Researcher: The target is a DUF4440 domain-containing protein from Pedobacter, possibly just one domain of it: MRRFLFVLLLFAAGQHARAQNAAAQQEIQAPVLRFFDAMAAGAEKAVAAEAAPGFSLLENGKVWNLDSLVNSVSKYKGMGITRINRLDFINTEQSGNLAWVSYYNTADLTYKGRQIIMKWLESALLIREKRQWKIKLLHSTELKPAAAAAKKNRE

The starting binder is a nanobody: QVQLVETGGGLVQAGGSLRLSCAASGSTSSLYVNGWFRQAPGKEREFVATISVASGYTYYADSVKGRFTISRDNGKNMVYLQMHSLKPEDTAIYYCAADNNPFGFLSDNFDYWGQGTQVTVSS

Predicted complex (target, then binder):
Amino acid sequence: MRRFLFVLLLFAAGQHARAQNAAAQQEIQAPVLRFFDAMAAGAEKAVAAEAAPGFSLLENGKVWNLDSLVNSVSKYKGMGITRINRLDFINTEQSGNLAWVSYYNTADLTYKGRQIIMKWLESALLIREKRQWKIKLLHSTELKPAAAAAKKNRE
Amino acid sequence: QVQLVETGGGLVQAGGSLRLSCAASGSTSSLYVNGWFRQAPGKEREFVATISVASGYTYYADSVKGRFTISRDNGKNMVYLQMHSLKPEDTAIYYCAADNNPFGFLSDNFDYWGQGTQVTVSS
């Protein structure tokens, strides 16, 4: 009786912890997903809505503030670019009101019949204020898409 | 704040080769992408090729694939367009372009442009 109940409690606790981890991870990941969906849609206000005060993007040895990023998004709005981002999360972790994520980001872009695939390895630091996760810091490193190179080599 | 200067244009016979160079100066460390575009008389400017500053990955227009090669010397901030098997329809003013925006890979809307260099391919 005691050993059977102990085994049941371990299984239930393990499944319960996994379910709570998945929900907590989805809450932290959602602002990052919405941020890139907004960028793809050219929705400047929606991009800004996911950013915390003092937002920074680090890319190619440069620091972008939110205004510079929003201006770059608005520059391409309405040009007929179709962009689909897919994020493959590596880690999602939390300590209190801080969270951090790491992920691969793959963009499939189409413009005037031309298709380009871009890939990055990225991380984000998020802060939670008033029960909302906001992106404070984004760091991005561009990768060479292996799939496009492999395709060319097979011909 | 970024200045681009093309060189290497000229007259060449069909089937010939030509190499264009583009020197970038100013605040070049912010550049994300370099590109080559061309404009024939009476036509809209068209995309030729782009190269990522960070990864070196390249994209080409279908009309130039296999004939043209874009490359970059990161240490010198030089961008090149090597052109082979040139055709009369390659005759155009060729523009070097640069942008500090990841969307620049696809768009025809770069922030920085050179003055252009004429390429004329005689039949």

Where do they meet?

Modeller: The binder's CDR3 lies against the target's helical Ser72, Lys75 and Tyr76 and strand residues Leu109 to Met118. CDR1 and CDR2 sit near the target's Asn60, Lys62 and Glu142. Numbering is sequential along each chain, not an antibody scheme. All structures and binding outcomes here are computed, not measured.

Researcher: What do A54S in CDR2 and F103Y and S107I in CDR3 do to predicted affinity?

Modeller: They lower it. Ser54 hydrogen-bonds to the target's Glu142, Tyr103 adds a hydrogen bond to its Arg83, and Ile107 reaches beyond its Tyr76 to Met79, Ile81 and Tyr111. The binder's Tyr32 loses the target's Met118, but these mostly richer contacts don't explain the decline.

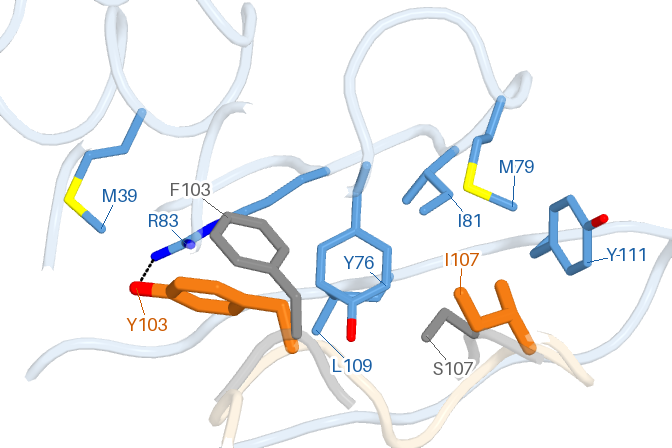
F103Y and S107I near the target's Tyr76, Ile81 and Arg83, with old side chains gray, new ones orange and target residues blue. These views use one predicted model apiece and draw its polar contacts as dashes; a bond that most other predictions lack is treated as absent in the text.

Researcher: Is A54R harmful or helpful?

Modeller: Very harmful, the predictions say, with no reliable pose left. Ala54 only grazes the target's Asn60 and Glu142. Arginine might seem to suit the glutamate, but it is probably too bulky here.

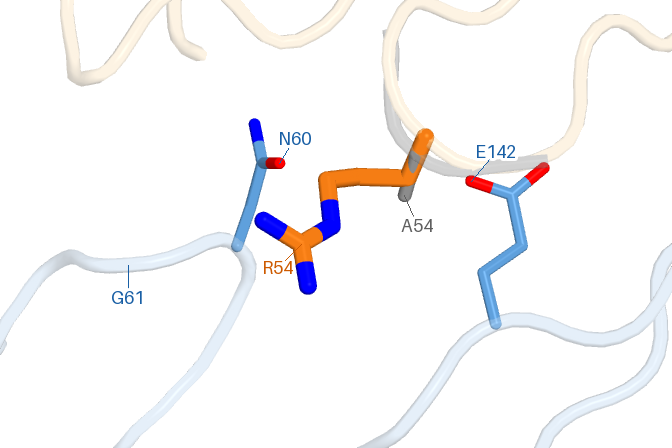
A54R beside the target's Asn60, Gly61 and Glu142.

Researcher: Is the S30A variant, in CDR1, a stronger or weaker binder than the working design?

Modeller: Neither; it is predicted to be about on par, and isn't kept. Both side chains rest against the target's Lys62, so the hydroxyl seems dispensable.

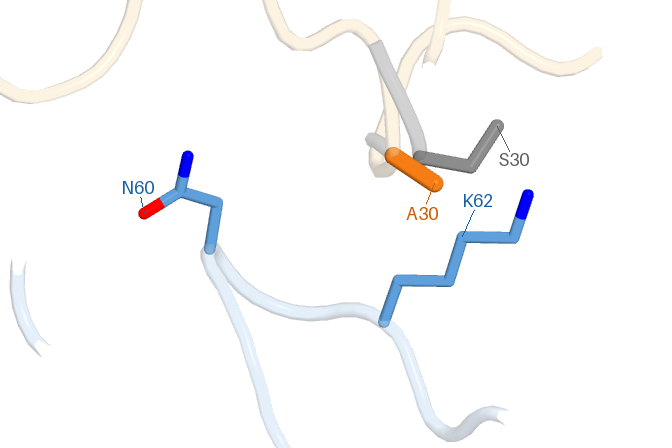
S30A near the target's Asn60 and Lys62.

Researcher: Tell me plainly whether S52D in CDR2, with G104N and L106G in CDR3, helps or harms.

Modeller: It badly harms predicted binding, and the placement becomes uncertain. Ser52 hydrogen-bonds to the target's Glu142, which aspartate could repel. Glycine removes Leu106's packing against the target's Leu109, Tyr111 and Ile116, while Asn104 adds bulk near its Tyr76. Any of these could be responsible.

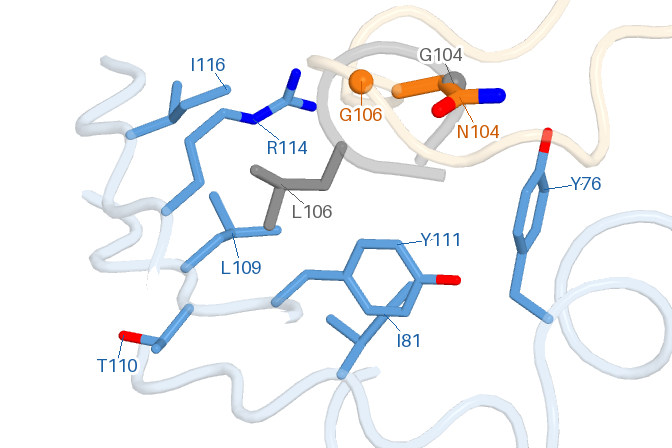
L106G and G104N, laid onto the earlier design's pose, near the target's Tyr76, Leu109 and Ile116.

Researcher: What do Y32F in CDR1 and N100K and F110W in CDR3 do to affinity?

Modeller: They lower it sharply in the model, leaving no trustworthy pose. Phenylalanine lacks the hydroxyl for Tyr32's hydrogen bonds to the target's Trp120 and Glu142. Lys100 replaces a residue touching the target's Trp64, and Trp110 enlarges one that merely brushes its Lys75. Their effects can't be separated.

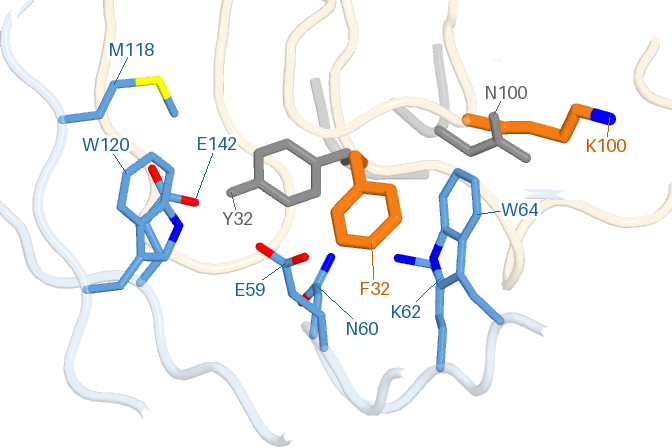
Y32F and N100K near the target's Trp64, Trp120 and Glu142.

Researcher: Is S52R on its own harmful or helpful?

Modeller: Helpful, by prediction, and it enters the working design. Serine's hydrogen bond to the target's Glu142 becomes a salt bridge, and arginine also packs against its Met118, so reach and charge both plausibly contribute. The binder's Tyr32 trades the target's Met118, Trp120 and Glu142 for Trp64, which the binder's Pro102 now touches too.

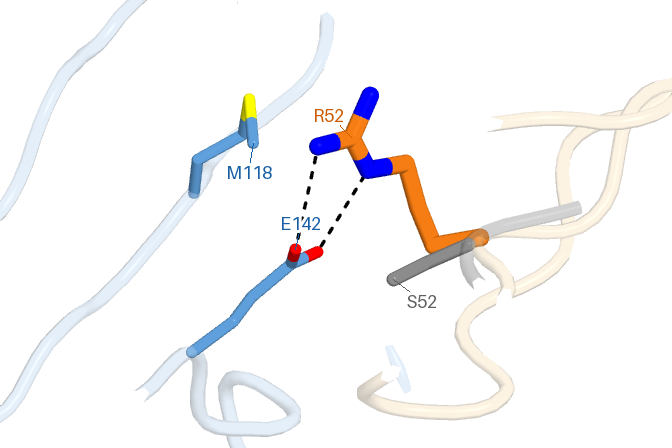
S52R with the target's Met118 and Glu142.

Researcher: Is the CDR3 variant with N100D, F103L and G104V stronger or weaker?

Modeller: Weaker, as modelled. Asp100 stays marginal. Leu103 keeps the target's Val73 and Tyr76 but loses Ser72 and Arg83, while Val104 gains contact with its Lys75 and Tyr76. The binder's Asp99 and Leu106 lose hydrogen bonds to the target's Tyr76 and Arg114 respectively, suggesting a shifted loop, though no single edit can be blamed.

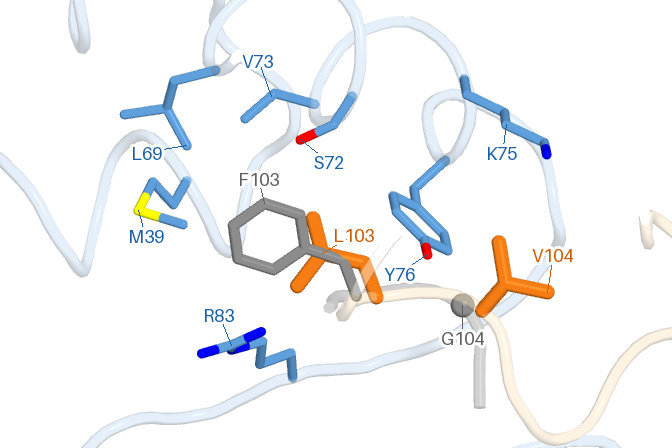
F103L and G104V near the target's Val73, Lys75 and Tyr76.

Researcher: Do F103T, G104R and S107N, all in CDR3, help or harm?

Modeller: They harm predicted binding severely, and no dependable pose emerges. Phe103 and Ser107 lie against the target's Tyr76, with Val73 and Met79 alongside. Polar replacements and a long, charged Arg104 may suit that largely hydrophobic surface poorly.

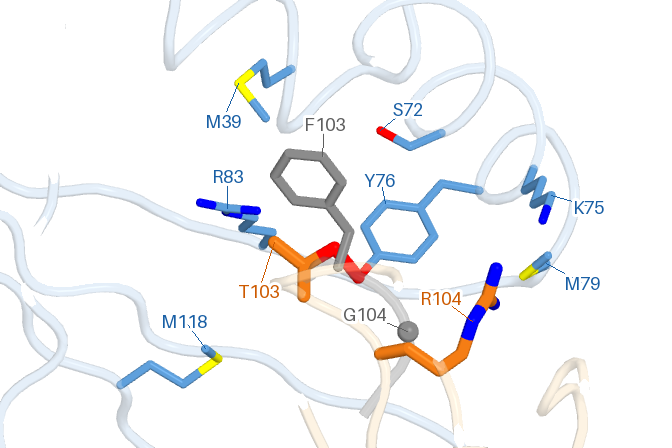
F103T and G104R near the target's Met39, Tyr76 and Met79.

Researcher: What does A54D in CDR2 do to affinity?

Modeller: It lowers the predicted affinity. Aspartate packs against the target's Asn60, which alanine hardly reaches, but it also brings negative charge near the target's Glu142. That may be a cost in this setting.

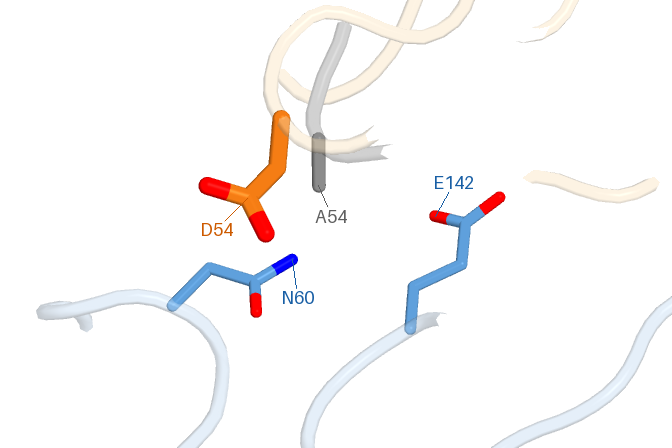
A54D beside the target's Asn60 and Glu142.

Researcher: Are Y57I and T58L in CDR2, with F103R in CDR3, harmful or helpful?

Modeller: Harmful, going by the prediction. Ile57 exchanges the target's Ile116 and Pro145 for Glu142 through Lys144, and Leu58 picks up its Lys152. Arg103 leaves the target's Val73 and Tyr76 to form salt bridges with Glu59 and Glu122, close to the like-charged Arg83. The binder's Leu106 also loses its backbone hydrogen bond. The new charge pairs apparently don't repay the losses.

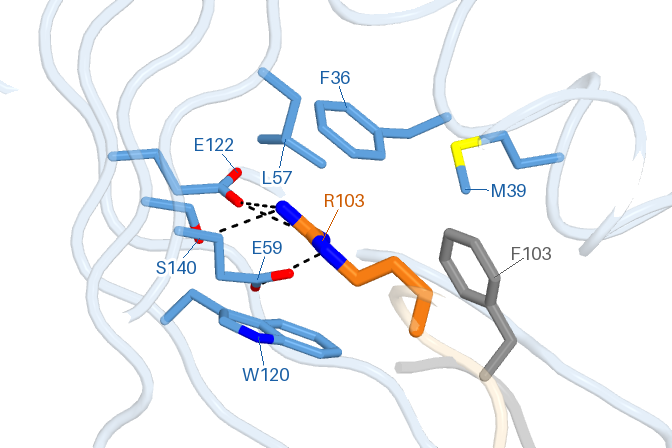
F103R among the target's Met39, Glu59, Trp120 and Glu122.

Researcher: With P102V and F105L in CDR3, is the binder stronger or weaker?

Modeller: Predicted weaker. Val102 touches the target's Trp64, as proline does. Leu105 keeps the target's Leu109 but swaps Ile116 and Met118 for Tyr76 and Ile81. Either less cover over the strand or a looser loop could account for it.

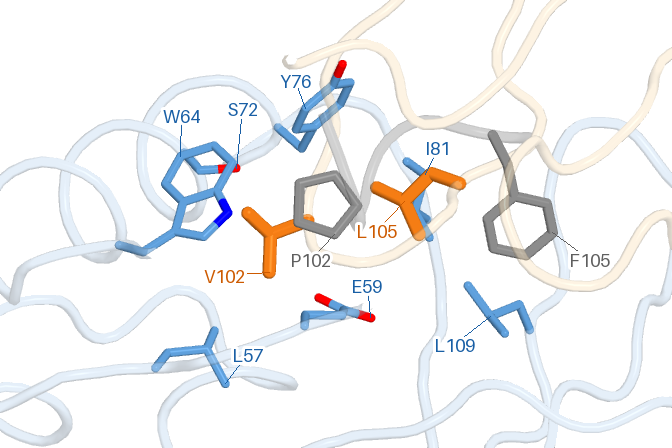
F105L and P102V near the target's Trp64, Tyr76, Ile81 and Leu109.

Researcher: Tell me whether A54D together with G104V helps or harms.

Modeller: It helps predicted binding, and both edits are carried forward. Asp54 again meets the target's Asn60, and Val104 packs against its Met79, whereas glycine only skims Tyr76. The binder's Tyr57 gains the target's Met118 and Glu142, though Asp99 and Asn101 lose their Tyr76 contacts. Since A54D alone fares worse, valine makes the difference here, perhaps through hydrophobic packing. It also appears in a weaker variant, so context matters.

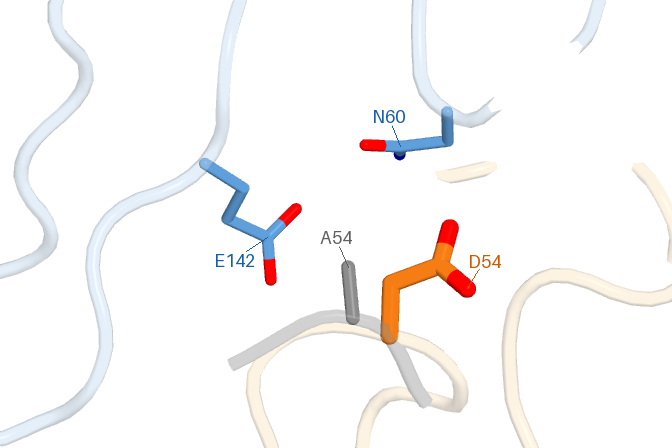
A54D with the target's Asn60 and Glu142.

Researcher: What does P102V alone do to affinity now?

Modeller: It greatly lowers it in the model, and the pose is no longer credible. Pro102 rests on the target's Trp64. Valine is hydrophobic too, so the likelier loss is proline's restraint on CDR3, which also fits the earlier decline with Val102.

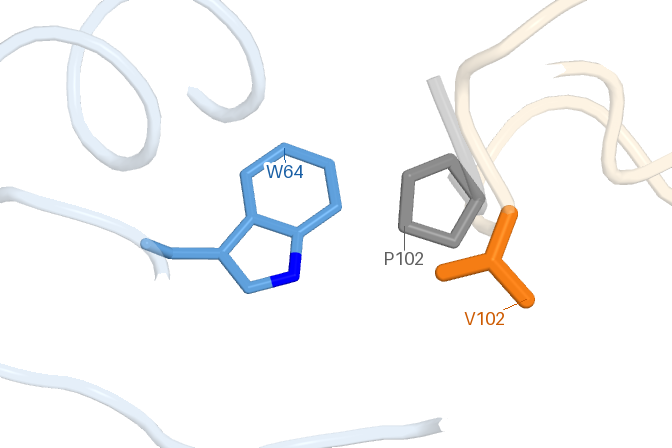
P102V beside the target's Trp64.

Researcher: Are F103L, N109D and F110M in CDR3 harmful or helpful?

Modeller: Helpful, as computed, and all join the working design. Leu103 loses the target's Ser72 but retains Met39, Val73 and Tyr76, so a ring seems unnecessary. Asp109 touches the target's Met79 just as asparagine does, and position 110 makes no lasting contact either way. The binder's Asp108 gains a backbone hydrogen bond to the target's Tyr111, while some packing elsewhere goes. The contacts don't clearly explain the gain.

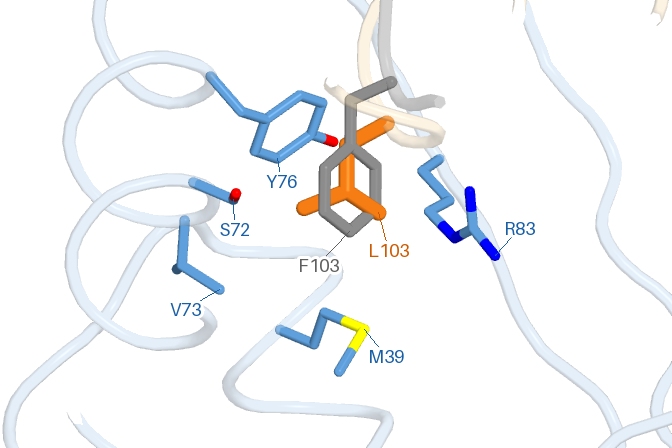
F103L near the target's Met39, Val73 and Tyr76.

Researcher: Is the variant with S55G in CDR2 and S107D and D111E in CDR3 stronger or weaker?

Modeller: Much weaker by prediction, with no convincing pose. Glycine removes the Ser55 side chain, which engages the target's Glu142. Asp107 puts charge near the target's hydrophobic Met79 and Ile81, and Glu111 lengthens a residue with little contact. The first two look the likelier causes, but neither is isolated.

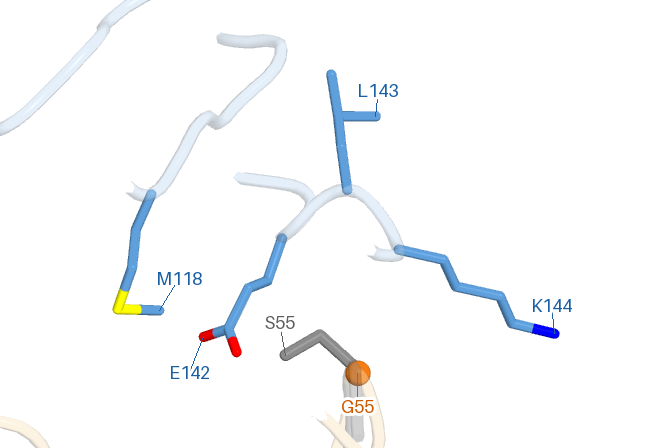
S55G, laid onto the earlier design's pose, near the target's Glu142, Leu143 and Lys144.

Researcher: Does L31D in CDR1, with R52Y and S55F in CDR2, help or harm?

Modeller: It helps, the predictions say, and the edits are kept. Tyr52 gives up the salt bridge but packs against the target's Met118 and Glu142, suggesting that reach can stand in for charge. Phe55 spreads over the target's Glu142, Leu143 and Lys144, with a backbone hydrogen bond to Glu142. Asp31 makes no steady contact. The binder's Ser30 and Tyr32 gain hydrogen bonds to the target's Lys62 and Glu59 respectively, while Asp54 lets go of Asn60 and Lys62. The credit belongs to the set.

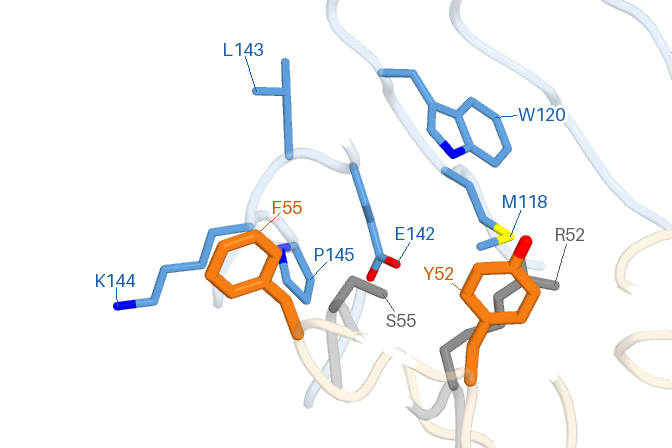
S55F and R52Y along the target's Met118 and Glu142 to Pro145.

Researcher: Which design is best overall?

Modeller: That one, carrying L31D, R52Y, A54D, S55F, F103L, G104V, N109D and F110M. Its modelled interface is confident, and it is predicted to bind far better than the start: QVQLVETGGGLVQAGGSLRLSCAASGSTSSDYVNGWFRQAPGKEREFVATIYVDFGYTYYADSVKGRFTISRDNGKNMVYLQMHSLKPEDTAIYYCAADNNPLVFLSDDMDYWGQGTQVTVSS

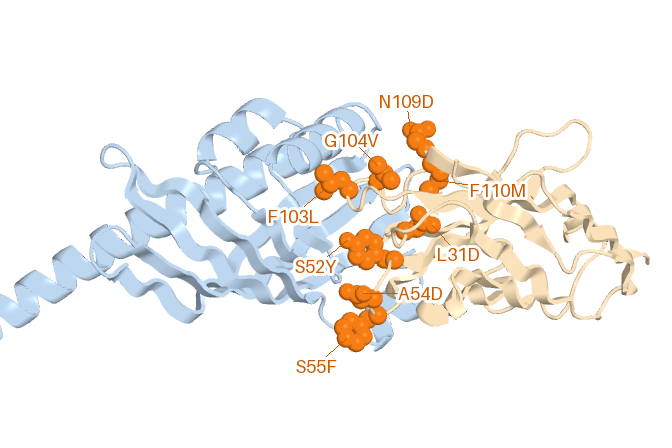
The whole final complex, target pale blue and binder pale orange, with side chains that differ from the start as orange spheres.

Researcher: So what does this target want from a binder?

Modeller: The predictions favor a largely hydrophobic CDR3: Pro102 on the target's Trp64, Leu103 and Val104 against its Met39, Val73, Tyr76 and Met79, and Phe105 and Leu106 over its Leu109, Ile116 and Met118. At the edge, the binder's Asp108 pairs with the target's Lys112 and Arg114. In CDR2 they favor large side chains at 52, 55 and 57, aromatic in the best design, covering the target's Met118 and Glu142 to Pro145. In CDR1, Tyr32 hydrogen-bonds to the target's Glu59 and Trp64, while position 30 tolerates alanine.

They argue against valine at 102, arginine at 54, and aspartate at 54 without Val104. Less certainly, because those edits come in groups, they discourage polar or charged replacements at 103, 104 and 107, aspartate at 52, and glycine at 55 or 106.